Reading an antibody interface on YaaA

The surface covered by the binder on the S4 domain-containing protein YaaA is made of short strands and their connecting loops. It mixes hydrophobic side chains, exposed backbone and charged groups.

Target sequence: MIIIKYFTIVGDCITLGQFLKEESIVSSGGQAKFYLQDNPVTLNGALENRRGKKIRVGDHLLVDGQEYEFRRED

Starting antibody Fv: VH: EVQLLESGGGLEQPGGSLRLSCVVSGFTFSMYMMNWVRQAPGKGLEWVAIIYPLGKNTYHADSVKGRFTISRDDSKNTLFLQMNNLRAEDTAVYYCTTYDPSLRGGPLAFWGQGTLVTVSS VL: DIVMTQSPLSLPVSPGEPASISCRSTQSLSTSYYSRLDWYLQKPGQSPQLLIYLASNRASGVPDRFSGSGSGTYFTLKISRVEAEDFGVYYCVQNLGFLPTFGQGTKLEIK

Folding the sequences together gives this model.
């Protein structure tokens, strides 16, 4: 069974750095930068190391082996 | 412009070994998750293995775990599959495949032509 | 593991006729607006080619006679008028995780 975590985006998108903070993977934007340098975060199948990258509903994010799906707040 | 070119297939005996290669061009190889998918003659597609960028995390299908090892050499833009202790059921065309990250959801959009592995006595 | 089941396994059609292929999964593939279900065509002697991603989006260069629909655990690929280049084997593929599973294939063949 594949376990997927769901995350609700407020508005149109969330940046990767903001996502990492909201999920308590990092505590700050500065920590997000260092985290992304050494940890495999992929967006739609390719490495993403830009903390400002916008993530939208329908994107497929993988963070340290954990799959994430994104929902919109209605 | 994107090319994935597999090689290294051939005829082997059960218990033998082969190493498949896939040379990649048209994107920054080191940033991509890469996969092997196989297809036995007259049969459907079966995922075999995946390798992540950075840290080279890997996962293998249960049917090949412990016998096959996916690896990559980013300096040569090359994906590998080391196949040990080959069995007759490993007979298949092996495809190198990866995602198009410009497509939402990350589908497997790029496929090589495949290389045939035949395992028989 | 997510099991993908296609129906029919063989679909004889004449050129110009419509065709419909179904795919069921043992687990919901749907998120809010999207389902993690892709469709591929493998023509004889060729590699698989992406037709449809996220259940309903046509990949670049795919004619609009191909349409995908469905949600949850049931999905359909339709061809409004089959053409000669459409014959081959169609696969549905779950993309909920990065470790895909494939349907067993539907062979679209000349009636």
């Amino acid at each position: 069974m594949i376990i997927i975590k769901y995350f609700t985006i407020v508005g149109d998108c969330i940046t990767l750095g903001q996502f990492l903070k909201e999920e308590s993977i990092v505590s700050s934007g500065g920590q997000a930068k260092f985290y992304l340098q050494d940890n495999p975060v992929t967006l739609n199948g390719a490495l993403e190391n830009r903390r400002g990258k916008k993530i939208r509903v329908g994107d497929h994010l993988l963070v340290d082996g954990q799959e994430y799906e994104f929902r919109r707040e209605d | 412009e994107v090319q994935l070119l597999e090689s290294g297939g051939g005829l082997e005996q059960p218990g033998g070994s082969l190493r498949l290669s896939c040379v990649v061009s048209g994107f920054t190889f080191s940033m991509y998750m890469m996969n092997w998918v196989r297809q036995a003659p007259g049969k459907g597609l079966e995922w075999v293995a995946i390798i992540y960028p950075l840290g080279k995390n890997t996962y293998h299908a249960d049917s090949v775990k412990g016998r096959f090892t996916i690896s990559r050499d980013d300096s040569k833009n090359t994906l590998f599959l080391q196949m040990n202790n080959l069995r007759a059921e490993d007979t298949a065309v092996y495809y190198c495949t990866t995602y198009d990250p410009s497509l939402r959801g990350g589908p497997l959009a790029f496929w090589g032509q495949g290389t045939l592995v035949t395992v028989s006595s | 593991d997510i099991v993908m089941t296609q129906s029919p396994l063989s679909l004889p059609v004449s050129p110009g006729e419509p065709a419909s292929i179904s795919c069921r999964s043992t687990q919901s593939l749907s998120t809010s607006y999207y389902s993690r279900l892709d469709w591929y065509l493998q023509k004889p002697g060729q590699s698989p080619q992406l037709l449809i991603y996220l259940a309903s989006n046509r990949a670049s260069g795919v004619p609009d006679r191909f349409s995908g629909s469905g949600s949850g655990t049931y999905f359909t690929l339709k061809i409004s008028r089959v053409e000669a280049e459409d014959f081959g084997v169609y696969y549905c593929v779950q993309n909920l995780g990065f470790l895909p599973t494939f349907g067993q294939g539907t062979k679209l063949e000349i009636k």

The prefixes H: and L: mark the binder's heavy and light chains, and unprefixed residues belong to the target. Numbering runs sequentially along each chain rather than following an antibody scheme. At the start, the heavy chain lay mainly over Thr42 to Leu47, the light chain reached Glu69 and Arg72, and both met the loop from Val57 to His60. Every structure and outcome here was computed, not measured.

1. With asparagine in place of H:Asp100 and isoleucine in place of L:Phe98, the binder's predicted hold on the target was essentially unchanged. Position H:100 only grazed Asn44 either way. In CDR-L3, isoleucine kept Leu62 but gave up the ring's contacts with Asn44, Gly45 and His60, perhaps offset by a new backbone hydrogen bond to Glu67. The starting design stayed.

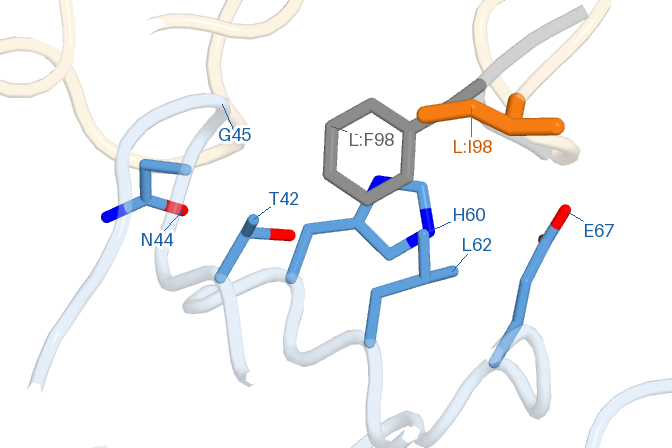
Isoleucine in place of L:Phe98 near His60, Leu62 and Glu67, with the old side chain gray, the new one orange and target residues blue. In every panel, a dashed line is a polar contact in that particular model; the description keeps to bonds found in a majority of the models.

2. Predicted binding after putting valine in place of L:Thr31 and phenylalanine in place of L:Tyr33 was stronger. In CDR-L1, valine added Tyr6 and Arg71 to threonine's contact with Glu69, while phenylalanine still lay against Val57 and Arg72. Between them, L:Ser32 gained a hydrogen bond to the Arg72 backbone, suggesting a better-seated loop. Both swaps were carried forward.

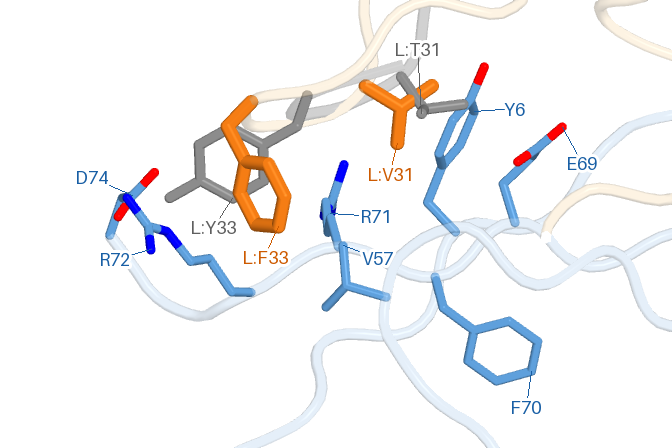
Valine in place of L:Thr31 and phenylalanine in place of L:Tyr33, with Tyr6, Val57, Glu69 and Arg72.

3. On this prediction, isoleucine in place of H:Tyr32 and serine in place of H:Asp100 would make binding weaker than in the best design so far. Isoleucine still met Ala46, and serine remained at the fringe of Asn44. Neighbouring H:Pro101 lost its contact with Asn44, so CDR-H3 may have shifted. Neither swap was kept.

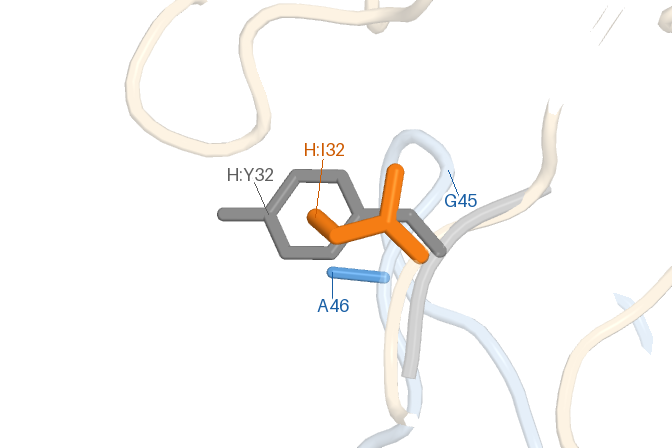
Isoleucine in place of H:Tyr32, beside Gly45 and Ala46.

4. The variant with tryptophan in place of H:Tyr52 and leucine in place of L:Arg36 was predicted to reduce affinity sharply. Tryptophan preserved the contact with Leu62. Leucine still touched His60, but it could supply neither arginine's salt bridge to Glu69 nor its hydrogen bond to the Asp59 backbone. Those losses probably outweighed two new backbone hydrogen bonds to His60, and the pair was dropped.

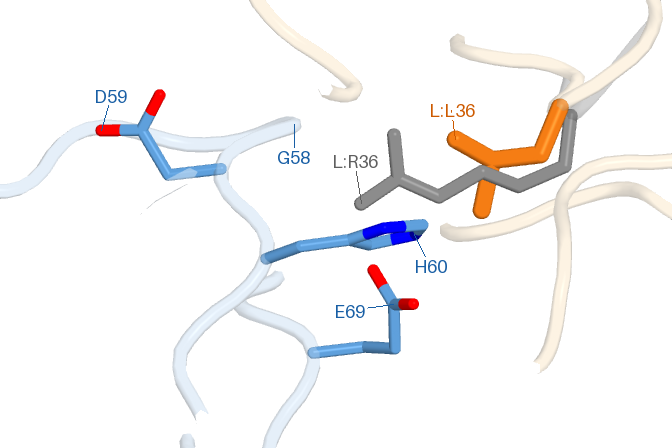
Leucine in place of L:Arg36, with Asp59, His60 and Glu69.

5. With tryptophan in place of H:Leu103 and phenylalanine in place of L:Ser32, the modelled hold loosened greatly. Tryptophan, like leucine, scarcely reached Asn44. Phenylalanine stayed against Arg71 but, lacking a hydroxyl, lost the hydrogen bond to the Arg72 backbone. H:Arg104 also came away from Gly58, so either site could have contributed. Both swaps were discarded.

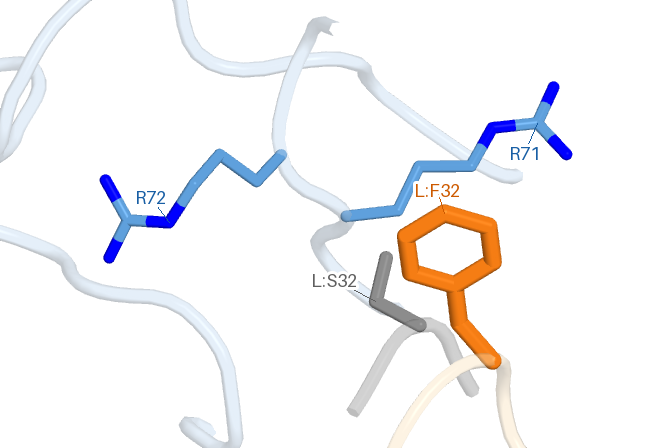
Phenylalanine in place of L:Ser32, beside Arg71 and Arg72.

6. Computed binding after putting phenylalanine in place of H:Tyr52 and leucine in place of H:Gly106 was stronger. The ring in CDR-H2 met Leu62 with or without its hydroxyl. In CDR-H3, glycine had hardly touched Asn44, whereas leucine rested against both Asn44 and His60, and H:Leu103 gained a backbone hydrogen bond to Asn44. Filling that space plausibly helped, and this became the best design so far.

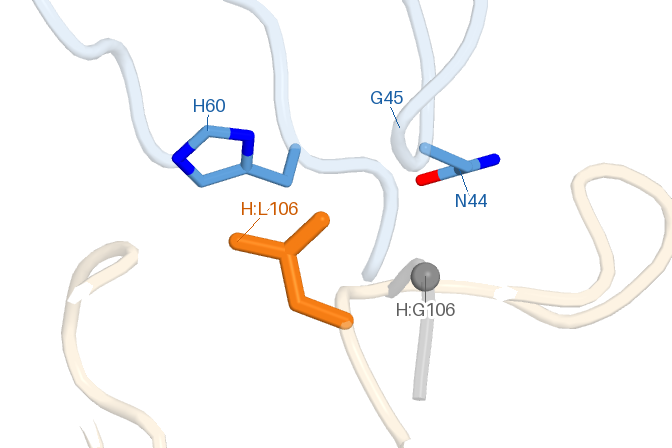
Leucine in place of H:Gly106, with Asn44, Gly45 and His60.

7. On this prediction, tryptophan in place of H:Lys56 and isoleucine in place of L:Gly97 would weaken binding. Tryptophan reached Pro40 and Leu47, where lysine had made no lasting contact. Isoleucine lost glycine's faint contacts with Ile4 and Glu67, while adjacent L:Phe98 lost its contact with Ile2 and its backbone hydrogen bond to Glu67. A branched residue may have distorted CDR-L3. Neither swap was retained.

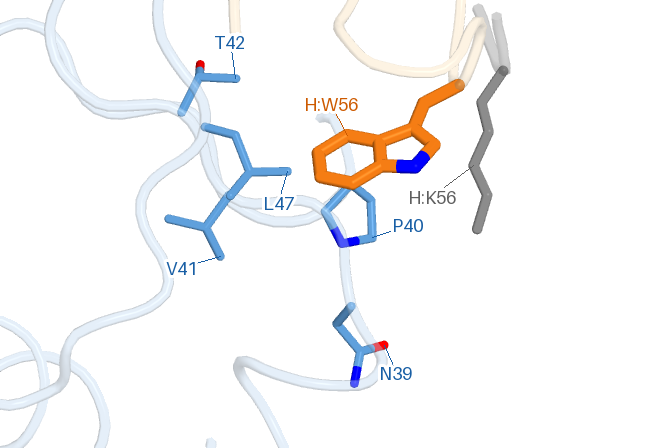
Tryptophan in place of H:Lys56, near Pro40 and Leu47.

8. Isoleucine in place of H:Lys56 with alanine in place of L:Ser32 was a strongly affinity-reducing change in the model. Neither residue at H:56 engaged the target steadily. Alanine kept Arg71 but lost the bond to the Arg72 backbone, and L:Tyr34 lost hydrogen bonds to Glu69 and the Phe70 backbone. The serine hydroxyl may therefore have helped position CDR-L1. The pair was set aside.

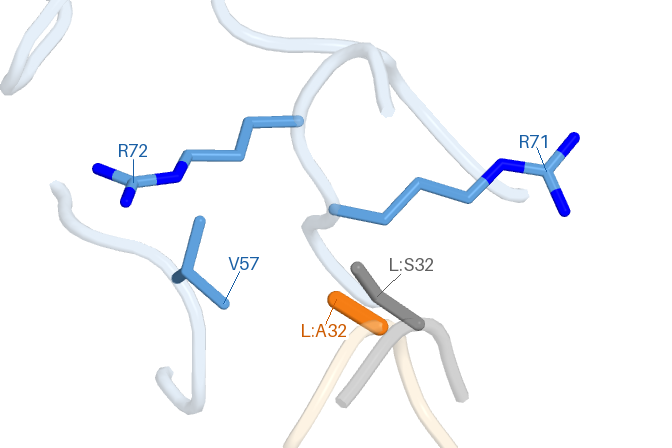
Alanine in place of L:Ser32, with Val57, Arg71 and Arg72.

9. With glutamine in place of H:Gly105 and alanine in place of L:Ser32, the predicted hold became much looser. Glycine had bonded through its backbone to Asn44 and Gly58. Glutamine kept the Asn44 bond, touched His60, and bonded to Glu69 and the backbones of Gly58 and Asp59. However, L:Arg36 lost its Gly58 bond, possibly through competition, and alanine again left the Arg72 backbone unpartnered. Neither swap went forward.

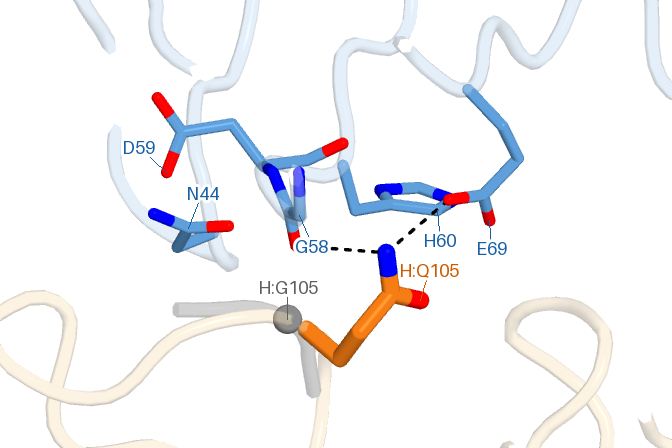
Glutamine in place of H:Gly105, among Asn44, Gly58, Asp59, His60 and Glu69.

10. Expected binding after putting glutamate in place of H:Leu54, methionine in place of L:Tyr34 and glutamine in place of L:Arg36 was far weaker. Glutamate brushed Leu47, where leucine had no stable contact. Methionine kept Val57 but lost Gly58 and tyrosine's hydrogen bonds to Glu69 and Phe70. Shorter, neutral glutamine gave up the Glu69 salt bridge and the bonds to the Gly58 and Asp59 backbones. As in trial 4, arginine's loss was a likely cause. All three were dropped.

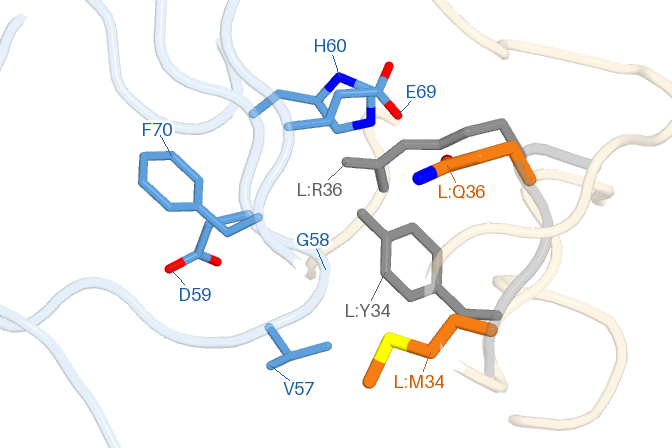
Methionine in place of L:Tyr34 and glutamine in place of L:Arg36, with Val57, Gly58, Asp59, Glu69 and Phe70.

11. On this prediction, asparagine in place of H:Ser30 and valine in place of H:Leu106 would make binding much weaker. Asparagine lost only a marginal contact with Leu47. Valine no longer reached Asn44 or His60, and the backbone hydrogen bonds from H:Leu103 and H:Gly105 to Asn44 disappeared. Hydrophobicity without leucine's reach seemed insufficient, and the pair was not kept.

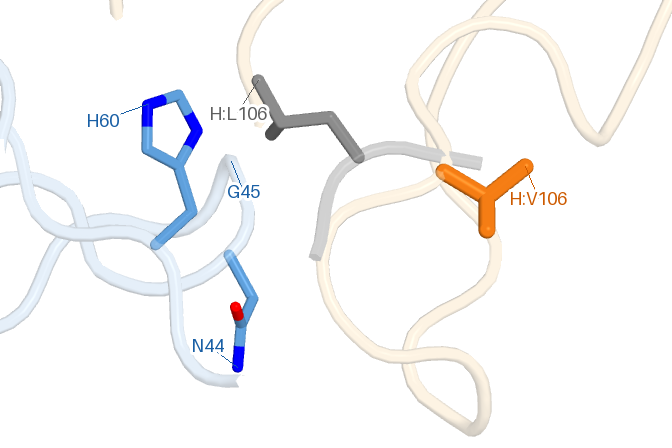
Valine in place of H:Leu106, near Asn44, Gly45 and His60.

12. The variant with leucine in place of H:Met31, histidine in place of H:Pro107 and aspartate in place of L:Phe33 was predicted to enhance affinity. Leucine preserved both the packing and the backbone hydrogen bond with Leu47, and neither residue at H:107 held the target. Aspartate turned a ring contact with Arg72 into a salt bridge. That charge pairing was the likeliest, though not isolated, source of the gain. All three entered the best design so far.

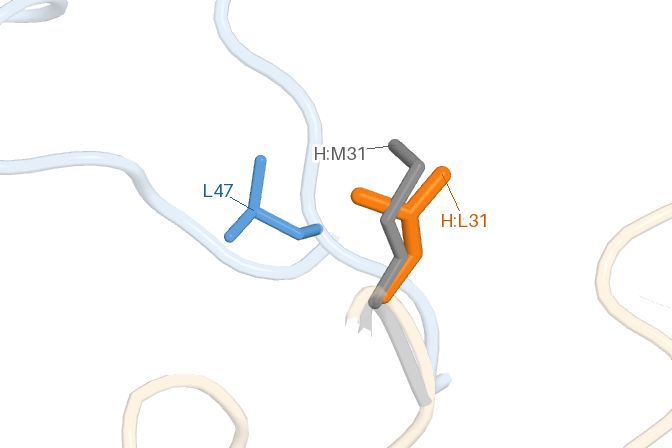
Leucine in place of H:Met31, beside Leu47.

13. With serine in place of L:Val31 and tyrosine in place of L:Asp33, the computed hold loosened. Serine kept Tyr6 but lost Glu69. Tyrosine lay against Val57 and Arg72 and bonded to the Asp74 backbone, but the salt bridge went, along with the bond from L:Ser32 to Arg72. The new contacts apparently did not compensate, so valine and aspartate stayed.

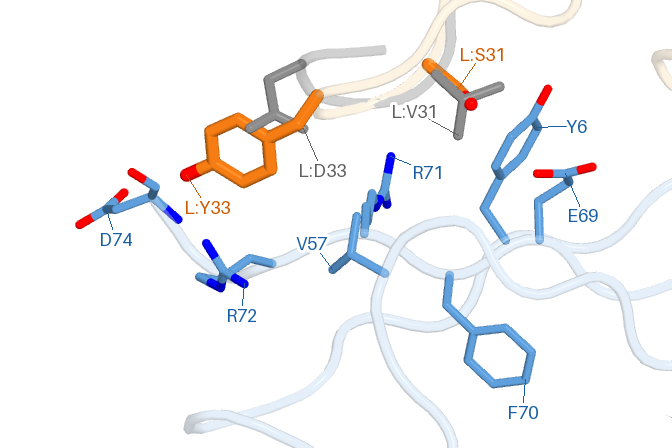
Serine in place of L:Val31 and tyrosine in place of L:Asp33, with Tyr6, Val57, Glu69, Arg72 and Asp74.

14. Predicted binding after putting tryptophan in place of H:Arg104 and lysine in place of L:Ser32 was weaker. Arginine had sat near the like charge of Arg56, but it also packed along that loop and formed a salt bridge with Asp59. Tryptophan retained only Gly58. Lysine preserved serine's contacts and added a salt bridge to Asp74, which pointed to the heavy-chain swap as the probable cost. Neither was adopted.

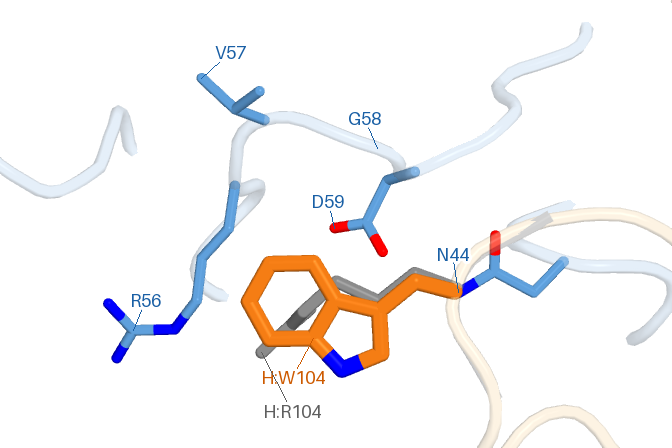
Tryptophan in place of H:Arg104, near Arg56, Gly58 and Asp59.

15. On this prediction, isoleucine in place of L:Val31 and valine in place of L:Tyr34 would make little difference to binding. Isoleucine added Arg71 to the contacts with Tyr6 and Glu69. Valine kept Val57 but lost Gly58 and both of tyrosine's hydrogen bonds. Either the added packing compensated or those bonds mattered less than they appeared to. The best design so far stood.

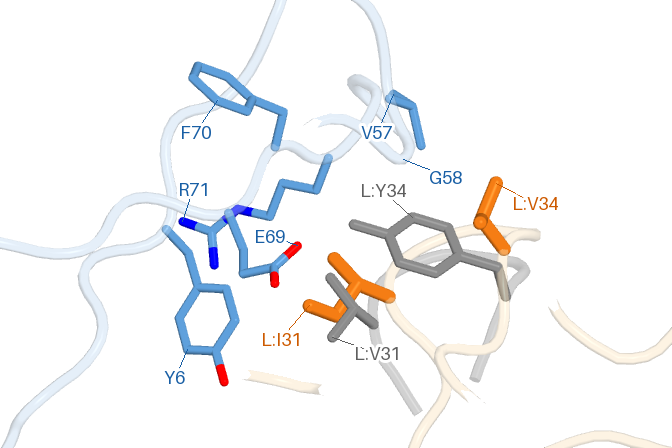
Isoleucine in place of L:Val31 and valine in place of L:Tyr34, with Tyr6, Val57, Glu69 and Arg71.

16. Histidine in place of H:Tyr59 with isoleucine in place of L:Leu96 was roughly affinity-neutral in the model. Histidine lost a glancing contact with Ile2, while isoleucine kept Ile4 but no longer met Glu69. These contacts seemed to contribute little, and the swaps were not carried forward.

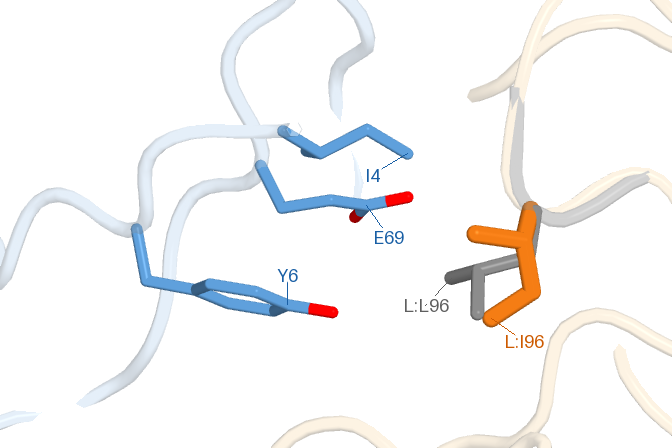
Isoleucine in place of L:Leu96, with Ile4, Tyr6 and Glu69.

The best design overall came from trial 12. It carried H:Leu31, H:Phe52, H:Leu106, H:His107, L:Val31 and L:Asp33, and it was predicted to bind far better than the start, with a confidently modelled interface.

Final sequence: VH: EVQLLESGGGLEQPGGSLRLSCVVSGFTFSLYMMNWVRQAPGKGLEWVAIIFPLGKNTYHADSVKGRFTISRDDSKNTLFLQMNNLRAEDTAVYYCTTYDPSLRGLHLAFWGQGTLVTVSS VL: DIVMTQSPLSLPVSPGEPASISCRSTQSLSVSDYSRLDWYLQKPGQSPQLLIYLASNRASGVPDRFSGSGSGTYFTLKISRVEAEDFGVYYCVQNLGFLPTFGQGTKLEIK

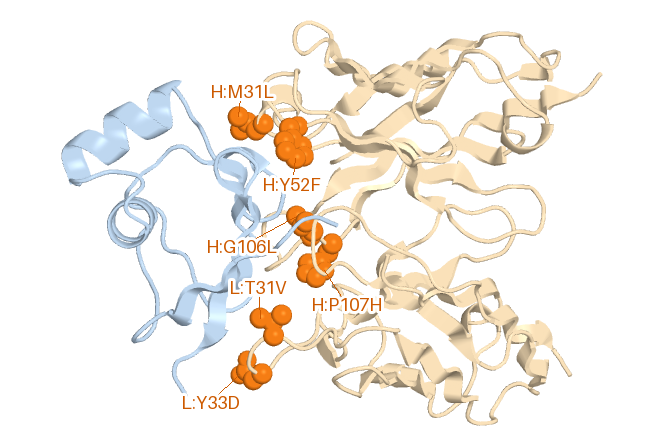
The final complex, with the target pale blue, the binder pale orange and side chains that differ from the start as orange spheres.

Because swaps came in groups, the lessons for single positions remain inferences. The predictions favor matched charges: arginine at L:36 for Glu69, arginine at H:104 for Asp59, and aspartate at L:33 for Arg72. They also favor partners for exposed target backbone, including H:Leu31 at Leu47, H:Met33 at Gly45, H:Gly105 at Gly58, and a hydrogen-bond donor such as serine at L:32 for Arg72.

For packing, they favor leucine at H:106 against Asn44 and His60, valine or isoleucine at L:31 against Tyr6 and Glu69, and phenylalanine or tyrosine at H:52 against Leu62. They argue against removing either arginine, stripping the donor from L:32, shortening H:106 to valine, or adding bulk at L:Gly97. Extra contacts did not reliably improve predicted binding when established ones were lost alongside them.